# Sequence swaps in a minibinder against an HxlR-type HTH protein

The target is an HTH hxlR-type domain-containing protein from Actinomycetes.

Target sequence: MTHRTVGGGPGLPAGDPRALVDAPSPDCPVEIALAALRGRWTTLVVRELLGGERGYGELRAALPKLSDKVLSERLAQLAGAGVVVRERRPGWPPTVRYALTPRGRELGPVLQALWDWGAAAD

Starting binder: SRELVEIAEEMEDIVTEILRGEGSEDAKGELLGFASVLIERLAEAGEEEALRVAREIKRRLQGKLSREQFREIREEIRRLKRRFEQ

All structures and changes in binding described here come from computation, not from measurement.

## E30R

The first variant, E30R, ranks worse than the starting design. On the binder's second helix, E30 forms a salt bridge with the target's R86, hydrogen-bonds to its Y98 and lies against both Y56 and Y98. With arginine there, the binder cannot be placed reliably on the target. The likely reason is that the carboxylate is gone and a positive charge now faces R86.

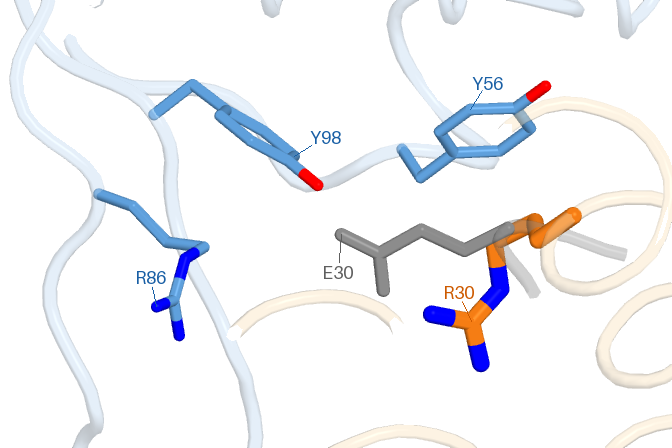
E30R beside the target's Y56, R86 and Y98, with the old side chain in gray, the new one in orange and target residues in blue. Each close-up shows one of several predicted models, with close polar atoms joined by dashes; the text follows the consensus of the predictions, so the two can differ.

## E22Q and R41A

Together, E22Q and R41A underperform the starting design in silico. E22, in a binder loop, pairs with the target's R88 and rests against P94, while R41 on helix 2 pairs with the target's E73. Both swaps remove a charge, and the variant has no dependable docking position. Losing two salt bridges plausibly explains this, though their shares cannot be separated.

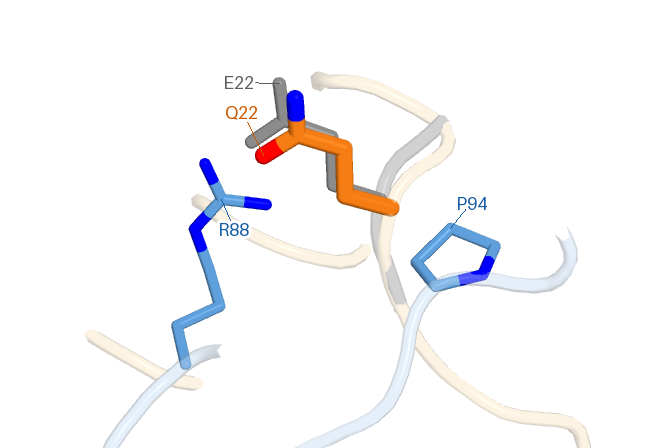
E22Q near the target's R88 and P94, with the variant superimposed on the earlier design's pose.

## E10I

With E10I, the binder is predicted to bind far better. The glutamate on helix 1 makes a salt bridge with the target's R86; isoleucine packs against that arginine instead. More of the helix also engages: R2 hydrogen-bonds to the backbone of the target's G80, and E6 and I7 meet its A79 and A76, although the binder's D26 loses its packing on G57.

R86 already has acidic partners in the binder's E17 and E30, so a third may be worth less than a nonpolar side chain that lets the helix settle closer. This variant becomes the current lead.

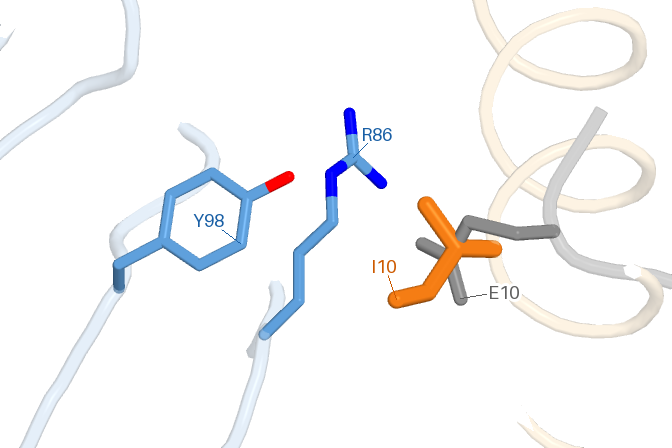
E10I with the target's R86 and Y98.

## F34L and E40N

Combining F34L with E40N is expected to hurt a great deal. Both sit on helix 2. F34 lies against the target's S72 and A76, whereas the smaller leucine only grazes S72. E40 forms a salt bridge with the target's K69, despite the like-charged E73 nearby, and asparagine holds no lasting contact. Helix 1 also loses its links to the target's G80 and A79. This variant alone cannot show which swap costs more, and neither is kept.

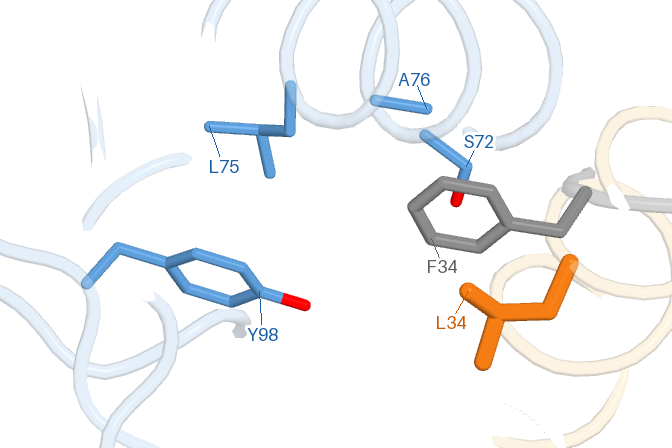
F34L amid the target's S72, L75, A76 and Y98.

## G29E and F70A

The variant carrying G29E and F70A outperforms the current lead in silico. G29, on helix 2, only brushes the target's Y56 and D68; glutamate reaches out to lie against R60. The binder's D26 gains a salt bridge with that same arginine, and E30 gains packing on the target's Y98. Position 70, on helix 4, has no steady contact with the target as either phenylalanine or alanine. The gain cannot be assigned to one swap here, and both go forward in the current lead.

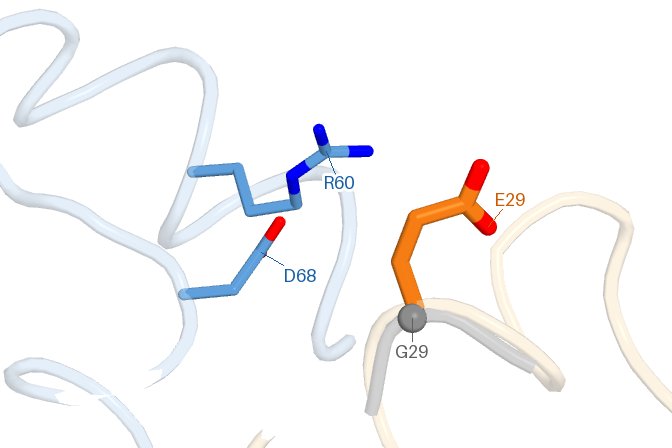
G29E with the target's R60 and D68.

## S36D

S36D leaves the ranking about where it was. Serine and aspartate at this helix 2 position both rest against the target's K69. An acid beside a lysine might seem a natural improvement, but no new salt bridge appears, which may be why the charge adds nothing. The current lead keeps S36.

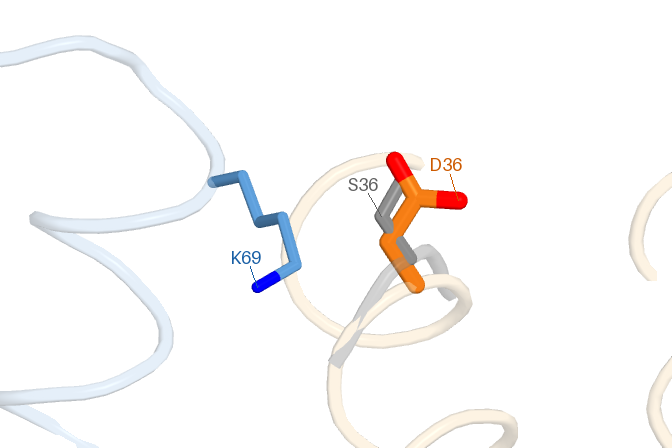
S36D next to the target's K69.

## E29G

Reverting position 29 with E29G is predicted to make little difference to binding. The contact with the target's R60 gives way to glycine's faint ones with Y56 and D68, and E30 loses its packing on the target's Y98. Those contacts therefore seem dispensable. Since this variant retains F70A, that swap may account for the earlier gain, perhaps through the binder's own fold, but the contacts offer no explanation. E29 stays in the current lead.

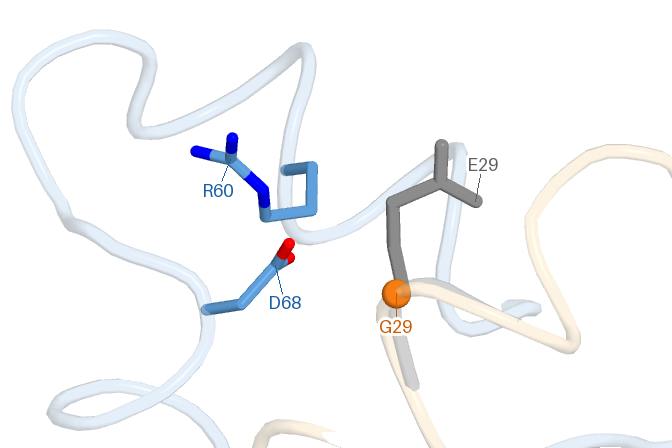
E29G with the target's R60 and D68.

## V37K

By the score, V37K is far inferior to the current lead. The valine on helix 2 sits against the target's S72 and E73. Lysine makes a salt bridge with E73 but gives up S72, and other packing goes too: the binder's S36 on K69, R41 on E73 and E3 on A76. A compact nonpolar side chain probably lets the helices fit closely, and one extra ion pair does not repay disturbing that fit.

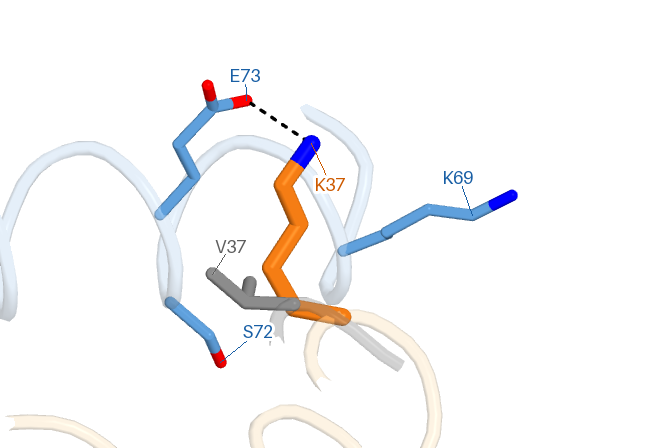
V37K among the target's K69, S72 and E73.

## F34L

On its own, F34L ranks about level with the current lead. Phenylalanine touches the target's S72, L75 and A76, and leucine keeps only S72. The binder's V37 picks up the target's K69, while E3, I7 and I10 lose packing contacts. The aromatic ring is apparently not essential. This casts suspicion on E40N, or on the combination, for the earlier large drop, although the background has changed since then. F34 is retained.

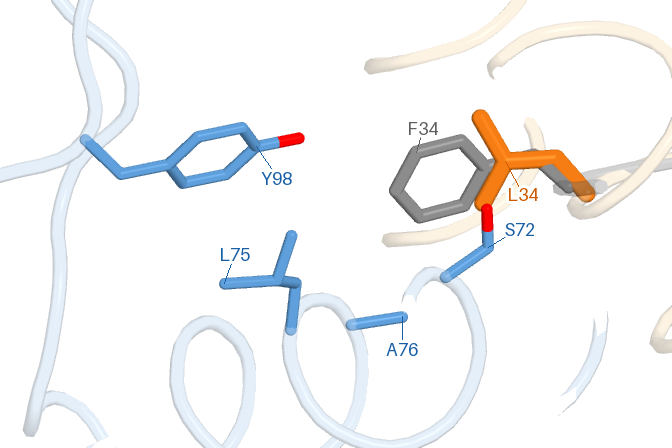
F34L with the target's S72, L75, A76 and Y98.

## D13N

D13N is expected neither to help nor to hurt. On helix 1, aspartate and asparagine alike make only glancing contact with the target's R86, so removing the charge breaks no salt bridge. The binder's E17 gains packing on the target's V96, with no evident benefit. Position 13 appears peripheral, and the swap is not adopted.

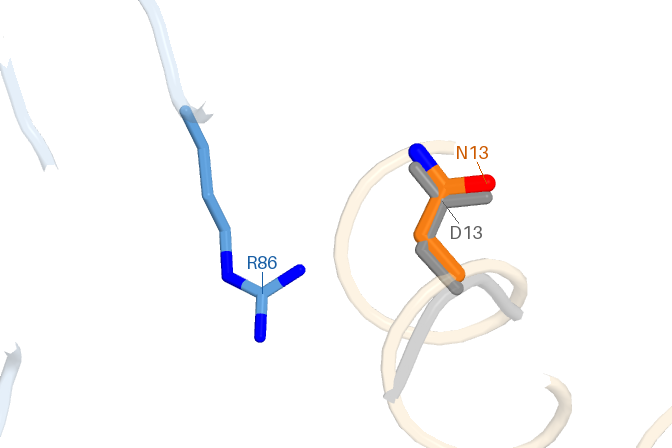
D13N near the target's R86.

## R20Y and F34I

Paired, R20Y and F34I underperform by a wide margin in silico. R20, on helix 1, lies close to the target's like-charged R88; tyrosine removes that repulsion but finds no stable contact. Isoleucine at 34 keeps the target's S72 and loses L75 and A76, and the binder's E29 shifts from R60 toward the target's acidic D68.

Leucine loses the same two contacts at little cost, so their loss is an insufficient explanation. Isoleucine's branching near the backbone may suit this helix poorly, or R20Y may be responsible. Neither swap is kept.

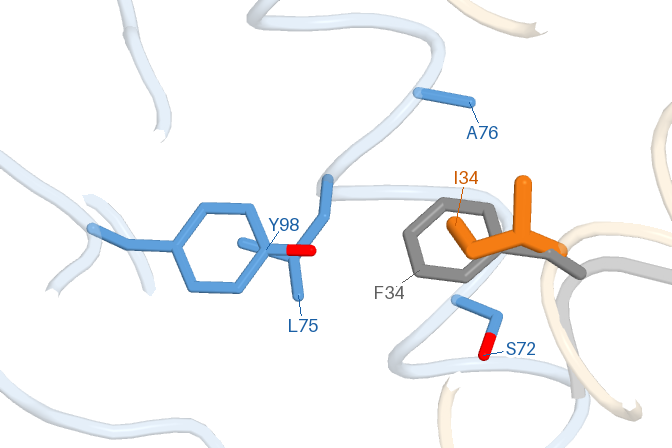
F34I with the target's S72, L75, A76 and Y98.

## E6D and F34D

A variant with E6D and F34D is predicted to bind far worse. E6 on helix 1 rests on the target's A79, and F34 covers its S72, L75 and A76. After the swaps, no trustworthy arrangement of the complex emerges. Both put a short, charged side chain with weak helix propensity against a largely nonpolar surface, so either could contribute.

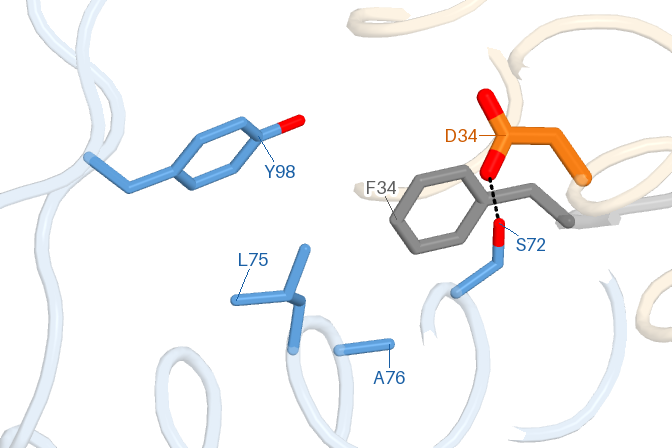
F34D with the target's S72, L75, A76 and Y98.

## E6L

E6L is superior by the score. Where glutamate touches only the target's A79, leucine lies across both A76 and A79. These alanines sit a turn apart on a target helix, and their methyl groups plausibly suit a hydrocarbon side chain better than an acid.

The surroundings adjust as well. The binder's F34 gains a backbone hydrogen bond to the target's S72 and V37 reaches K69, while R41 moves near that like-charged lysine. E3 and F34 lose A76, and I10 loses R86, which suggests that isoleucine's value does not rest on that one contact. E6L joins the current lead.

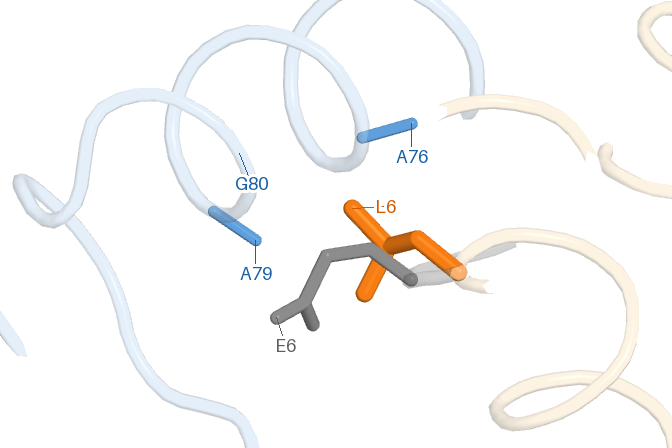
E6L with the target's A76, A79 and G80.

## E30M

Swapping in methionine, E30M, ranks far worse. It still lies against the target's Y56, but the salt bridge to R86 and both the hydrogen bond and the packing with Y98 disappear. The binder's E17 and D26 find some new contacts, while F34 loses its hydrogen bond to the target's S72. With arginine and methionine both ranking below glutamate, the site seems to need the carboxylate itself.

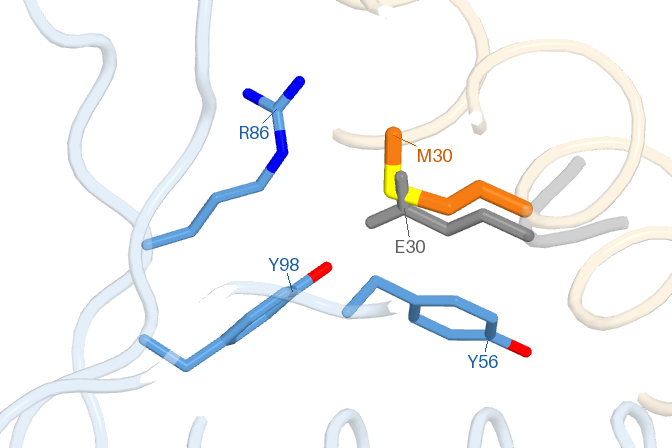
E30M with the target's Y56, R86 and Y98.

## G33Y

G33Y is expected to hurt considerably. This helix 2 glycine just skims the target's D68, K69 and S72, and tyrosine packs against D68 and K69. Other contacts appear, including a salt bridge from the binder's E29 to the target's R60, but L6 loses A76 and D26 loses G57. Most likely there is little room here, and the ring forces the binder to shift. The current lead keeps its glycine.

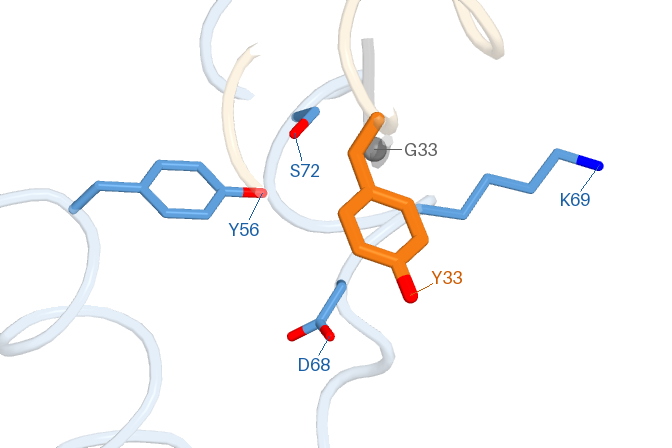
G33Y among the target's Y56, D68, K69 and S72.

## I14M

In silico, I14M greatly underperforms the current lead. Isoleucine on helix 1 hardly reaches the target's R86, whereas methionine packs against it. However, the binder's L6 comes off both A76 and A79, and D26 off G57, despite new contacts from E3, D26 and E29. The longer side chain may displace helix 1, trading the leucine's fit on the target's alanines for less useful contacts.

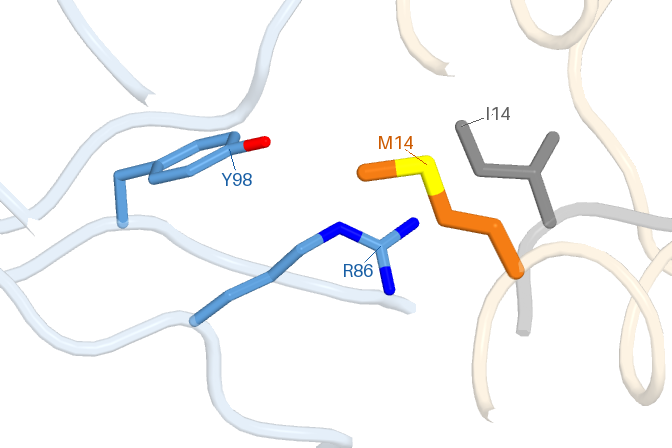
I14M with the target's R86 and Y98.

## E29G and E30R

Made together, E29G and E30R are predicted to bind far worse. They remove E29's contact with the target's R60 and E30's interactions with Y56, R86 and Y98, and the model no longer settles on a reliable complex. E29G alone is roughly neutral and E30R alone hurts, both in earlier backgrounds, so the charge reversal at 30 is the probable cause.

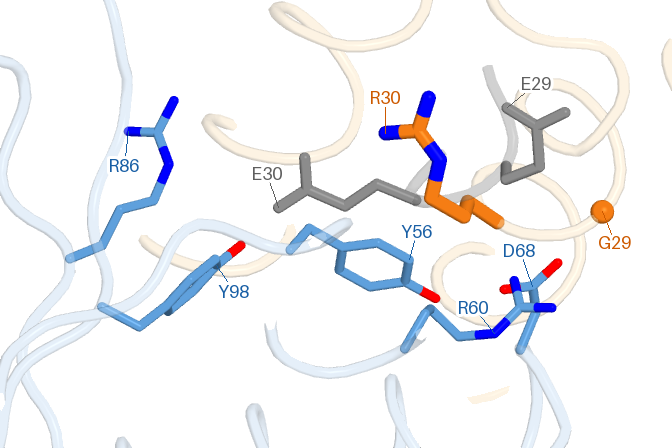
E30R and E29G with the target's Y56, R60, D68, R86 and Y98.

## The resulting design

The best design overall carries E6L, E10I, G29E and F70A. It ranks far better than the start, and its interface is predicted with confidence.

Final binder: SRELVLIAEIMEDIVTEILRGEGSEDAKEELLGFASVLIERLAEAGEEEALRVAREIKRRLQGKLSREQAREIREEIRRLKRRFEQ

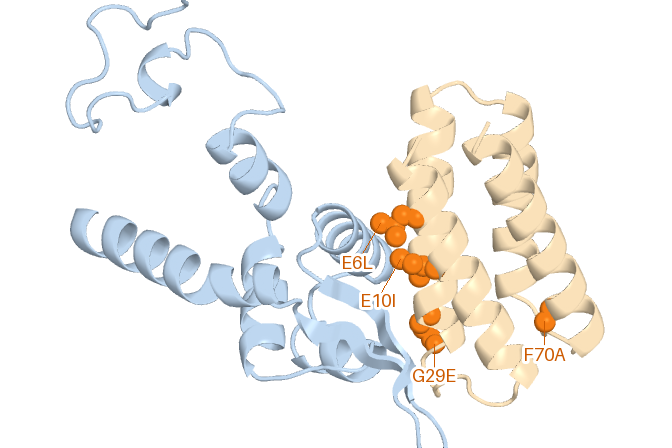
The whole final complex, with the target in pale blue, the binder in pale orange and side chains that differ from the start as orange spheres.

## What this target wants from a binder

The predictions favor glutamate at binder position 30, where it can pair with the target's R86, hydrogen-bond to Y98 and lie against Y56. Other modelled salt bridges surround it: binder E17 to target R86, E22 to R88, D26 to R60, E40 to K69 and R41 to E73. E22, E40 and R41 look worth keeping, although each was changed only alongside another swap, and E17 and D26 are untested.

On helix 1, the predictions favor nonpolar side chains over glutamate: leucine at 6, across the target's A76 and A79, and isoleucine at 10, near R86. On helix 2 they favor a close fit to the target's K69, S72 and E73, with glycine at 33, valine at 37 and phenylalanine or leucine at 34. Positions 13, 29 and 36 tolerate the alternatives tried, and alanine at 70 may help indirectly.

They disfavor losing the acid at 30, adding bulk at 33, and placing lysine at 37 or methionine at 14. Isoleucine and aspartate at 34 are suspect, though neither was tried alone. Against this target, a new contact is expected to be a poor trade when it unseats the packing around it.